Antibody variants against a bacterial disulfide oxidoreductase

The starting design is an antibody Fv, a pair of heavy and light variable domains, set against the loops and helices of a bacterial disulfide oxidoreductase. Nothing here has been tested at the bench: all structures and effects on binding are computed predictions.

Target sequence: MRRTEDGKLEVFVYGTGIICASCVNAPSSEETASWLQSLFNRKYGEQIHVRYIDFQKPTNEEEKAFARRMMLEDLWYPVVLIEDEIVTEGNPNLKKIFKKLDQLGIKPIEDE

Starting design: VH: EVTLKESGPALVKPTQTLTLTCTFSGFSLATVRVEAGWIRQPPGKALEWLANIDSNDNKDYNPSLKNRLTISKDTSKNQVVLTMTNMDPVDTATYYCARIGVIALAVWGQGTMVTVSS VL: DIQMTQSPSSLSASVGDRVTITCLASEDVDYALAWYQQKPGKAPKLLIYAAFKLPSGVPSRFSGSGSGTDYTLTISSLQPEDFATYYCQQFYDLPYTFGGGTKVEIK

The two are predicted to dock like this:
Amino acid sequence: MRRTEDGKLEVFVYGTGIICASCVNAPSSEETASWLQSLFNRKYGEQIHVRYIDFQKPTNEEEKAFARRMMLEDLWYPVVLIEDEIVTEGNPNLKKIFKKLDQLGIKPIEDE
Amino acid sequence: EVTLKESGPALVKPTQTLTLTCTFSGFSLATVRVEAGWIRQPPGKALEWLANIDSNDNKDYNPSLKNRLTISKDTSKNQVVLTMTNMDPVDTATYYCARIGVIALAVWGQGTMVTVSS
Amino acid sequence: DIQMTQSPSSLSASVGDRVTITCLASEDVDYALAWYQQKPGKAPKLLIYAAFKLPSGVPSRFSGSGSGTDYTLTISSLQPEDFATYYCQQFYDLPYTFGGGTKVEIK
């Protein structure tokens, strides 16, 4: 299970800031990552850290490999990864994301 | 700035097929991946979702109308097109197109009123 | 289908009043909820997305709250330009249903 040094589950969002000027009325990939972090904070508290990765500026071999895959498969960014699995691409599908988190044993704070 | 404008006939006779177009301005559908939808509102009544089309050409339809609706993209004309068959006077409404953002209809067109009457 | 029930269906309030509009979903929609404002003769405008996020350009007197099945739109100090009908919509599962609307009248 991918975790930060302080034990939070890492959720990866691959995207780019070079979407286009016509996206002024919609969140960028980075804004989507920030919004997901806020949502996870409300639902799960401090259990989850969202990491944004610009796939045009990868910083390590793992990020480079996934960036190549996104380009070769023409994946629709932003792409959300949890435990190396693509959970959603494009506009986030919250139902799929929450289902994956539940399968990993990540429980909402309001239920506990 | 991104804008959307609906166009189509203001008057349709019962049983005819309605074709509505939503024209995008401010970017090209050929180069930008967008998700779009159609909504209608009968006079004095609530909003009703009709259909969505995503950037991969996946389509979702309101099940109550699914056999009557077709949504498509025409990237050469920068348009999203809705076709609705077998129009009836109860289908009289203002029809809106919208750009779908994150968990919302982020940008709406001005709407076009369609009256179905003999 | 997920049914969205808004209450009240209409209300009258004075300028400066705090107004609360409720949207009840028949199933948990997990913050996948938007609020729209519609003035007479105009297209709807997005007010709130993701149950609590305020888009740029929307006045700060508008706020969204809630979780699960119960969501609330609050106008902290009603203004004359807030005379409109307000709709919620869920984006959790198909079909993406709207609430019946709440008409706000300024008295």
């Amino acid at each position: 299970m991918r975790r930060t040094e302080d034990g939070k589950l890492e959720v990866f969002v691959y995207g780019t800031g070079i979407i286009c000027a016509s996206c002024v009325n919609a969140p960028s990939s980075e804004e989507t990552a920030s919004w997901l972090q806020s949502l996870f904070n409300r639902k799960y508290g401090e259990q989850i850290h969202v990491r944004y990765i610009d796939f045009q500026k990868p910083t390590n071999e793992e990020e480079k490999a996934f960036a190549r895959r996104m380009m070769l498969e023409d994946l629709w960014y932003p792409v959300v990864l949890i435990e190396d699995e693509i959970v959603t691409e494009g506009n986030p599908n919250l139902k799929k994301i929450f289902k994956k988190l539940d399968q990993l044993g990540i429980k909402p704070i309001e239920d506990e | 700035e991104v804008t959307l404008k609906e166009s189509g006939p203001a008057l349709v006779k019962p049983t005819q097929t309605l074709t509505l177009t939503c024209t995008f301005s401010g970017f090209s559908l050929a180069t930008v991946r967008v998700e779009a939808g159609w909504i209608r509102q009968p006079p004095g009544k609530a909003l009703e979702w009709l259909a969505n089309i995503d950037s991969n050409d996946n389509k979702d339809y309101n099940p109550s109308l699914k056999n009557r609706l077709t949504i498509s993209k025409d990237t050469s004309k920068n348009q999203v097109v809705l076709t609705m068959t077998n129009m009836d006077p109860v289908d009289t409404a203002t029809y809106y197109c919208a750009r779908i953002g994150v968990i919302a209809l982020a940008v709406w067109g001005q709407g076009t009123m369609v009256t179905v009457s003999s | 289908d997920i049914q969205m029930t808004q209450s009240p269906s209409s209300l009258s309030a004075s300028v400066g009043d705090r107004v609360t509009i409720t949207c009840l979903a028949s199933e948990d929609v997990d913050y996948a909820l938007a609020w729209y404002q519609q003035k007479p003769g105009k297209a709807p405008k997005l007010l709130i997305y993701a149950a609590f996020k305020l888009p740029s350009g929307v006045p700060s007197r508008f706020s969204g709250s809630g979780s699960g099945t119960d969501y609330t739109l609050t106008i902290s100090s009603l203004q004359p330009e807030d005379f409109a009908t307000y709709y919620c919509q869920q984006f959790y599962d198909l079909p993406y249903t709207f609430g019946g609307g709440t008409k706000v009248e300024i008295k």

Residues are numbered sequentially along each chain, not by an antibody convention. Antibody residues are marked heavy or light.

The heavy chain mostly meets the target's loops. Heavy Arg33 pairs with target Asp74 and rests on target Trp76, while heavy Val102 and Ile103, in the binding loop CDR-H3, reach target Trp35 and its nonpolar neighbors. The light chain covers the helices, with light Tyr31 and Phe52 against target Leu39 and Arg42. Light Asp30 and Asp93 form salt bridges with target Lys43 and Lys95, respectively. Each mutant is made from, and compared with, the best design so far, called the current lead.

Mutant 1. Light F52L and Y92K replace two aromatic residues. Light Phe52 lies against target Ser38, Leu39 and Arg42, and light Tyr92 against target Lys95. The mutant ranks far lower than the starting design, and no reliable binding arrangement emerges. Leucine may cover the helix less fully, and the new lysine may repel target Lys95, but their effects cannot be separated.

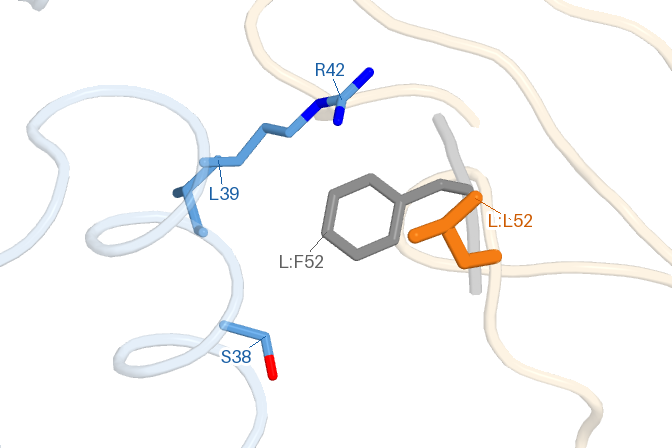
Light F52L beside target Ser38, Leu39 and Arg42, with the old side chain gray, the new one orange and target residues blue. These views use one predicted model apiece and draw its polar contacts as dashes; only those that persist from model to model count as bonds in the text.

Mutant 2. Heavy F27N changes a residue that only grazes target Ser22, while light Y31W enlarges the ring resting on target Leu39 and Arg42. Together they are expected to reduce affinity. The complex is too uncertain to show why. One possibility is that heavy Phe27 supports the shape of CDR-H1, as aromatic residues there often do.

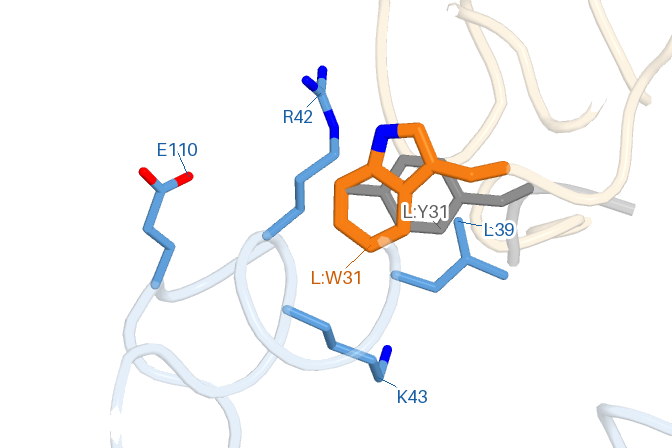
Light Y31W with target Leu39, Arg42 and Lys43.

Mutant 3. Light D93K reverses the charge of the CDR-L3 aspartate that pairs with target Lys95. This single mutation is expected to hurt. Although the new contacts cannot be assigned with confidence, the likely cost is the salt bridge, since two lysines cannot form one.

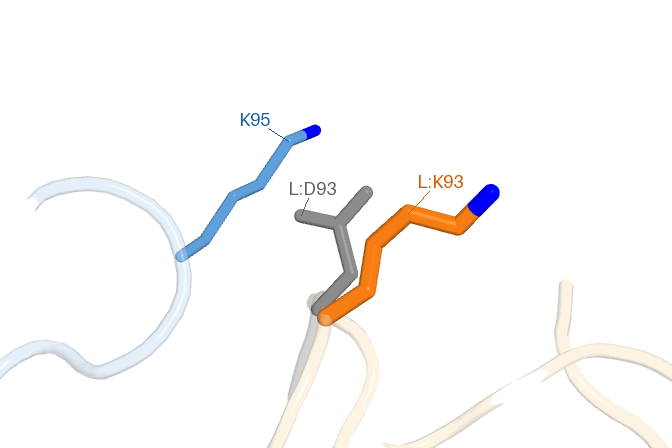
Light D93K next to target Lys95.

Mutant 4. Heavy V34F, in CDR-H1, comes with heavy N56R, in CDR-H2. The valine has no lasting contact with the target, and the asparagine just reaches target Glu89. The pair ranks higher and becomes the current lead. Heavy Arg56 forms a salt bridge with target Glu89, hydrogen-bonds to the backbone of target Asp74 and leans on target Trp76, which heavy Phe34 only brushes. A long, positive side chain plausibly suits these acidic surroundings, though neither mutation is tested alone.

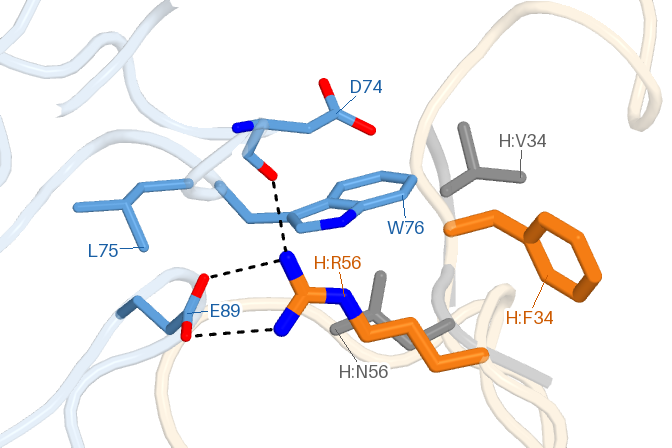
Heavy N56R and V34F near target Asp74, Trp76 and Glu89.

Mutant 5. Light Y49F removes the hydroxyl from a framework tyrosine lying against target Trp35. Light F52N puts a small polar group in place of the ring covering target Ser38, Leu39 and Arg42. The result is expected to be a weaker binder, and its placement on the target is uncertain. Both mutants that replace light Phe52 fall behind, which hints that the helix favors a broad ring, although each carries a second mutation.

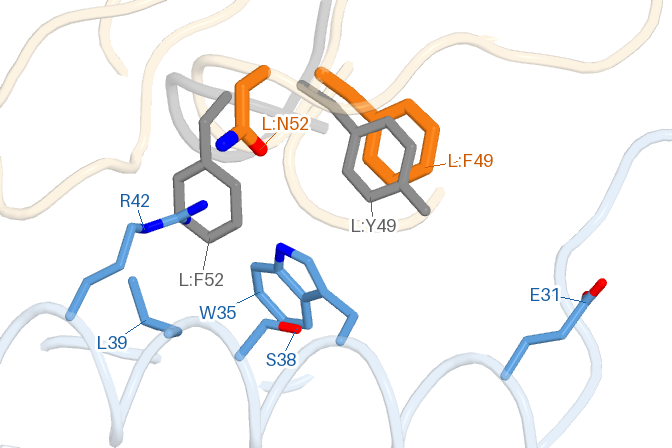
Light F52N and Y49F with target Trp35, Ser38, Leu39 and Arg42.

Mutant 6. Light D93W exchanges the acidic partner of target Lys95 for a large, neutral ring. It ranks far worse than the current lead, with no dependable structure to inspect. Since tryptophan carries no charge, repulsion cannot be the whole story at this position. Losing the salt bridge probably matters in itself, and bulk may add to the cost.

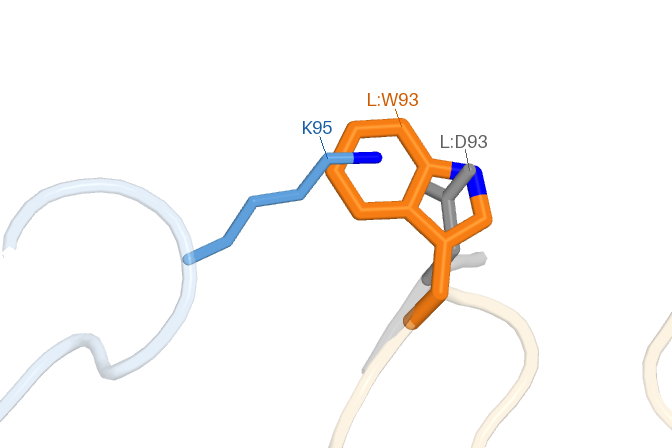
Light D93W beside target Lys95.

Mutant 7. Heavy E35Q, R99L and V107Q are combined with light D93Y. Heavy Glu35 skims target Asn91, heavy Arg99 hydrogen-bonds to the backbone of target Ser22, heavy Val107 rests on target Asn25, and light Asp93 pairs with target Lys95. The set is expected to reduce affinity sharply, and the new contacts remain unresolved. Removing light Asp93 is already unfavorable alone, so little can be concluded about the heavy-chain mutations.

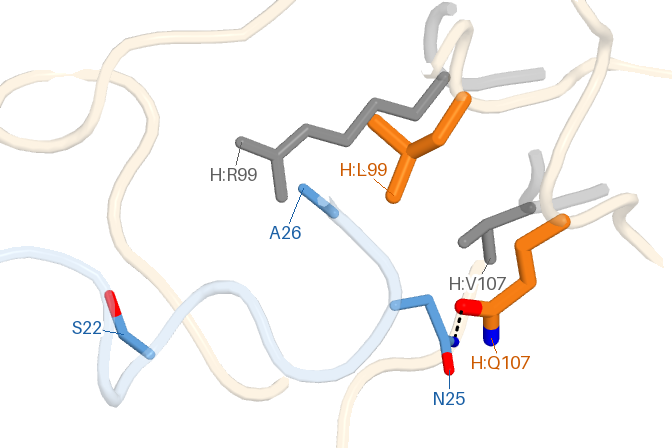
Heavy R99L and V107Q near target Ser22, Asn25 and Ala26.

Mutant 8. Heavy V102Y enlarges a CDR-H3 residue nestled against target Pro27 and Trp35, and light D93P replaces the aspartate facing target Lys95. This mutant ranks much lower and cannot be placed reliably on the target. Tyrosine may crowd its site and proline may distort CDR-L3, but the missing salt bridge could be explanation enough.

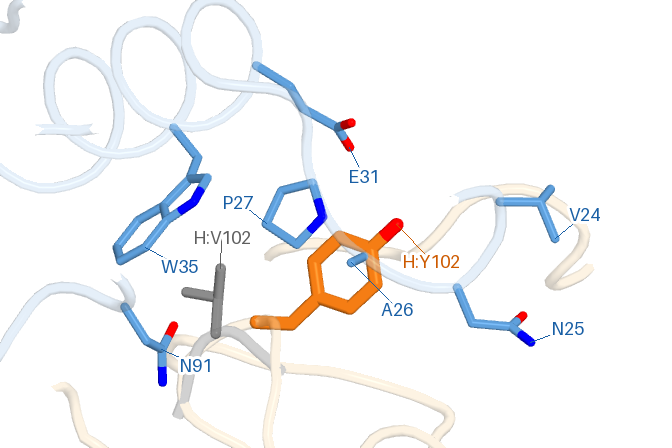
Heavy V102Y among target residues including Pro27, Trp35 and Asn91.

Mutant 9. Heavy G101Q adds a side chain to a CDR-H3 glycine whose backbone hydrogen-bonds to target Asn91. The mutation is expected to enhance affinity and joins the current lead. Heavy Gln101 lies against target Ala26 and hydrogen-bonds to the backbone of target Ser22. Elsewhere, heavy Glu35 gains a hydrogen bond to target Asn91, while heavy Ser55 and Arg56 lose their packing against target Trp76. The glutamine probably fills space that glycine leaves empty beside the target loop.

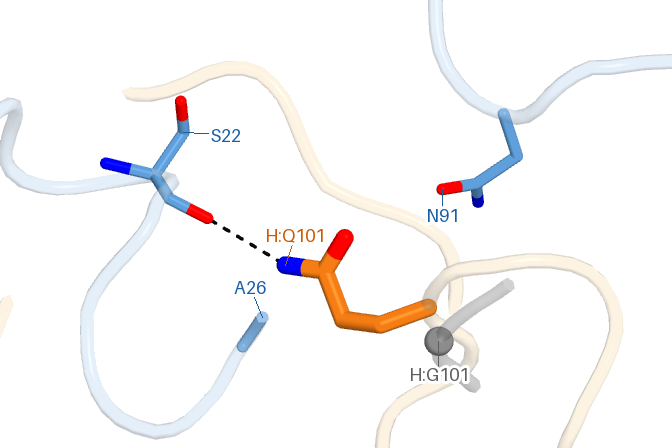
Heavy G101Q with target Ser22, Ala26 and Asn91.

Mutant 10. The mutations are heavy R33W, R56D, I100Q and V107S. Heavy Arg33 holds target Asp74 and Trp76, and heavy Arg56 links target Glu89 with the backbone of target Asp74. Heavy Ile100 bonds through its backbone to target Asn91, and heavy Val107 touches target Asn25. The combination ranks worse. The antibody shifts, and heavy Trp33 settles against target Trp76, Gly90 and Asn91 without the bonds to target Asp74. Heavy Asp56 hydrogen-bonds to target Trp76 but brings a negative charge close to target Glu89. Heavy Gln100 keeps the backbone bond, while heavy Ser107 makes no lasting contact. Poorer charge pairing is the likeliest cause.

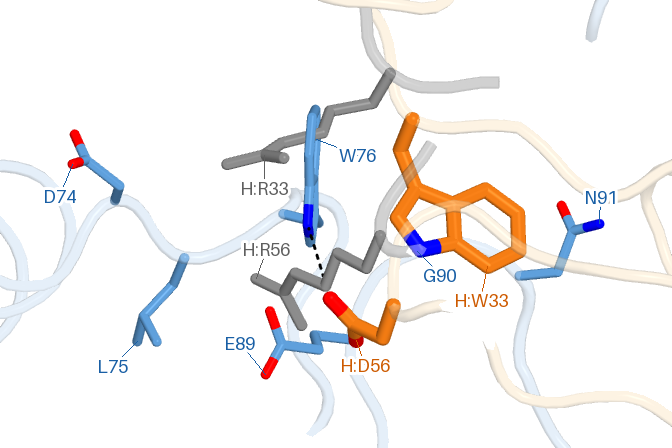
Heavy R33W and R56D near target Asp74, Trp76, Glu89, Gly90 and Asn91.

Mutant 11. Heavy R33W now comes with light D30T. Heavy Arg33 engages target Asp74 and Trp76, while light Asp30 pairs with target Lys43 and touches target Phe98. A weaker binder is expected. Heavy Trp33 lies against target Trp76 and Gly90, and light Thr30 against target Lys43 and Phe98, but both salt bridges are gone, as are hydrogen bonds from heavy Gln101 and Val102. Packing alone seems a poor substitute for charge pairing, though either site could be responsible.

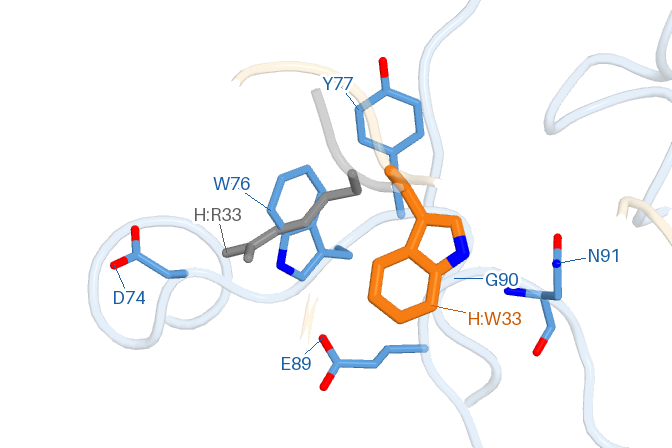
Heavy R33W with target Asp74, Trp76 and Gly90.

Mutant 12. Heavy V107S, on its own, puts a small polar residue where valine meets target Asn25. The ranking is essentially unchanged, and the current lead stays. The serine has no persistent contact, and heavy Gln101 loses its hydrogen bond to target Ser22, so neither interaction appears essential. This also suggests that the drop in mutant 10 comes from its other mutations.

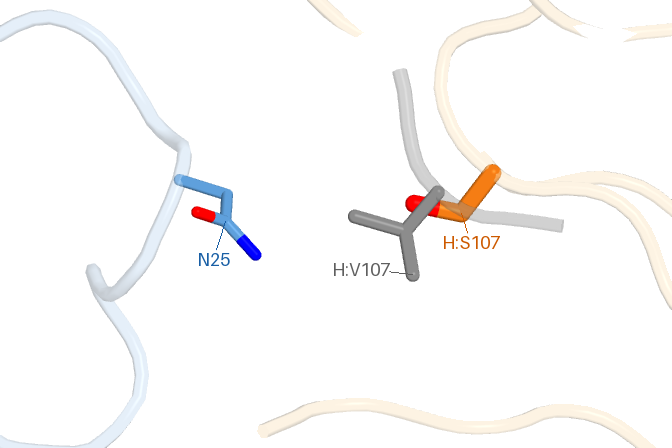
Heavy V107S beside target Asn25.

Mutant 13. Light Y92V trades the ring lying along target Lys95 for a short, branched side chain. It ranks lower. Valine scarcely reaches the lysine. Much of a lysine side chain is hydrocarbon, so target Lys95 probably benefits from a broad surface along its length as well as an acid at its tip.

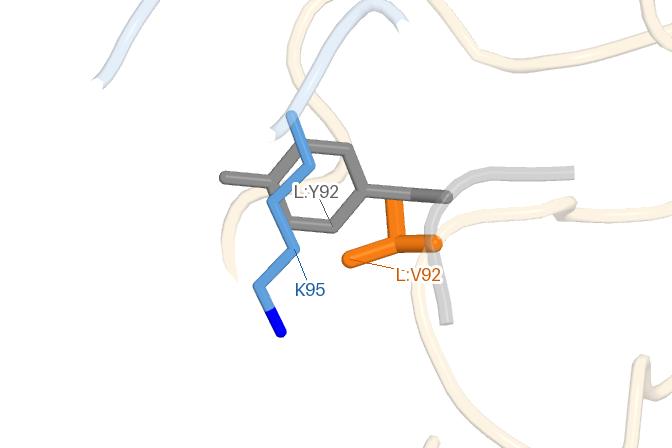
Light Y92V next to target Lys95.

Mutant 14. Heavy R33E reverses the charge facing target Asp74 and Trp76, and light D30V removes the acid beside target Lys43 and Phe98. These mutations are expected to hurt badly, and they yield no trustworthy complex. The same positions change in mutant 11 at a smaller cost. Repulsion between heavy Glu33 and target Asp74 could explain the difference, although the valine may contribute.

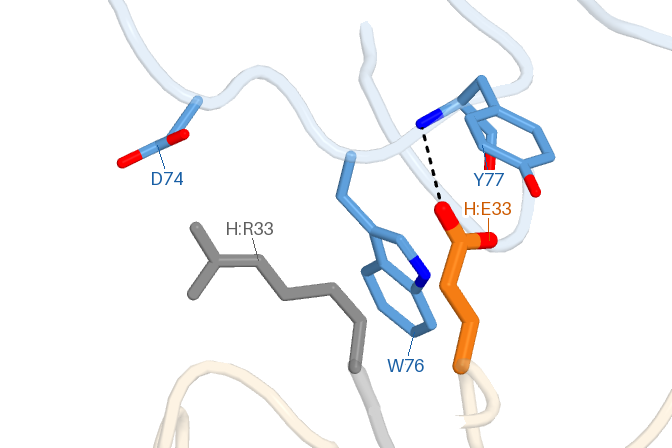
Heavy R33E near target Asp74, Trp76 and Tyr77.

Mutant 15. Heavy F34L alters a residue in glancing contact with target Trp76, and heavy R56K replaces the arginine bonded to target Glu89 and the backbone of target Asp74. The mutant ranks about level with the current lead and is not carried forward. Heavy Leu34 still brushes target Trp76. Heavy Lys56 keeps the salt bridge but not the backbone bond, which suggests that positive charge is the main requirement there.

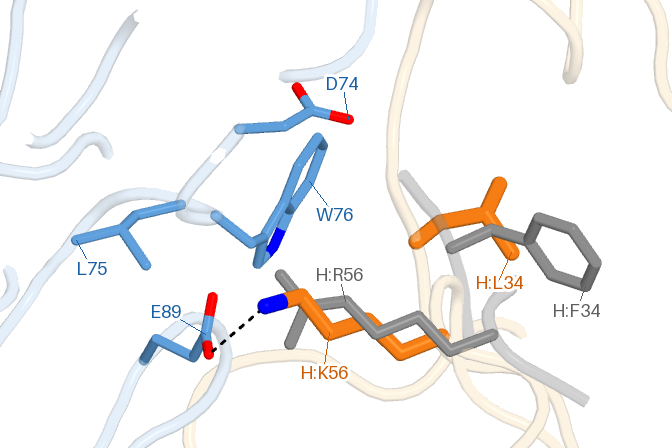
Heavy R56K and F34L with target Asp74, Trp76 and Glu89.

Mutant 16. Heavy F34A and V107R accompany light Y31W and A50I. Heavy Phe34 grazes target Trp76, and heavy Val107 meets target Asn25. Light Tyr31 covers target Leu39, Arg42 and Lys43, and light Ala50 touches target Trp35. The combination is expected to help and becomes the current lead. Light Ile50 now spans target Trp35 and Leu39, light Trp31 and heavy Arg107 keep their predecessors' partners, and heavy Ala34 has no stable contact. Heavy Arg33 gains a salt bridge to target Glu89, heavy Arg56 moves its hydrogen bond to the backbone of target Glu73, and the bonds around target Asn91 rearrange. Fuller nonpolar packing on the helix is a plausible reason, but no mutation can be credited alone. Light Y31W also appears in the lower-ranked mutant 2, so its own effect remains open.

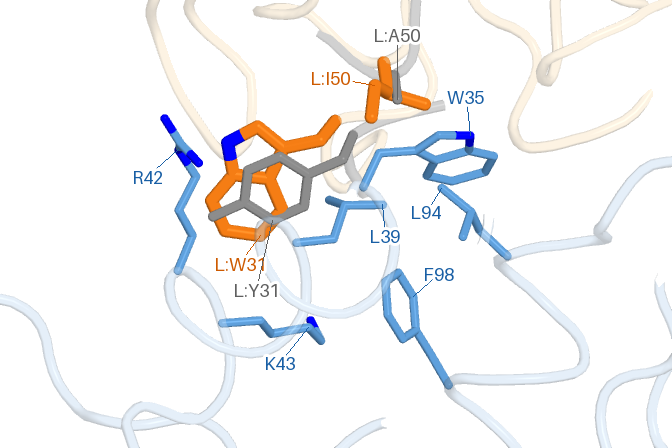
Light Y31W and A50I against target Trp35, Leu39, Arg42 and Lys43.

Mutant 16 is the best design overall and ranks far higher than the start, with moderate confidence in its predicted interface. It differs from the start by heavy V34A, N56R, G101Q and V107R, and light Y31W and A50I.

Final design: VH: EVTLKESGPALVKPTQTLTLTCTFSGFSLATVRAEAGWIRQPPGKALEWLANIDSRDNKDYNPSLKNRLTISKDTSKNQVVLTMTNMDPVDTATYYCARIQVIALARWGQGTMVTVSS VL: DIQMTQSPSSLSASVGDRVTITCLASEDVDWALAWYQQKPGKAPKLLIYIAFKLPSGVPSRFSGSGSGTDYTLTISSLQPEDFATYYCQQFYDLPYTFGGGTKVEIK

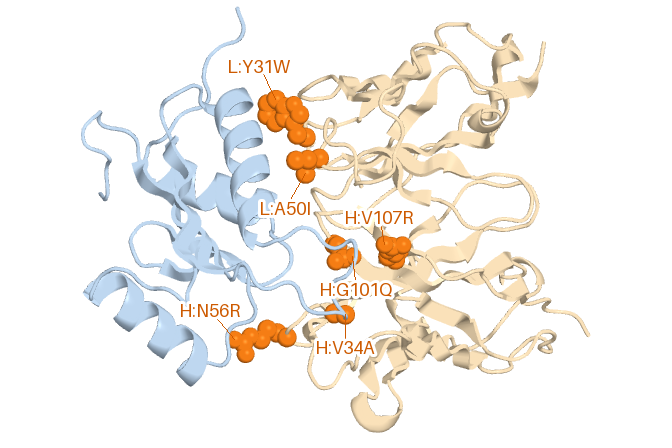
The whole final complex, with the target pale blue, the antibody pale orange and side chains that differ from the start as orange spheres.

The predictions favor a binder that matches both of the target's charged regions. Target Asp74 and Glu89 call for positive partners, with arginine at heavy 33 and arginine or lysine at heavy 56. Target Lys95 is best served by aspartate at light 93 and tyrosine at light 92, both supported by single mutations. Aspartate at light 30 appears to suit target Lys43, though that evidence comes from paired mutations.

Around target Trp35, Leu39 and Arg42, the favored surface is nonpolar and aromatic, supplied in the best design by heavy Val102 and Ile103 and light Trp31, Tyr49, Ile50 and Phe52. Glutamine is preferred to glycine at heavy 101, beside target Ala26, while heavy 34 and 107 tolerate varied side chains. The predictions argue against placing like charges together, trading salt bridges for bulk, or shrinking the rings at light 92 and, less certainly, light 52.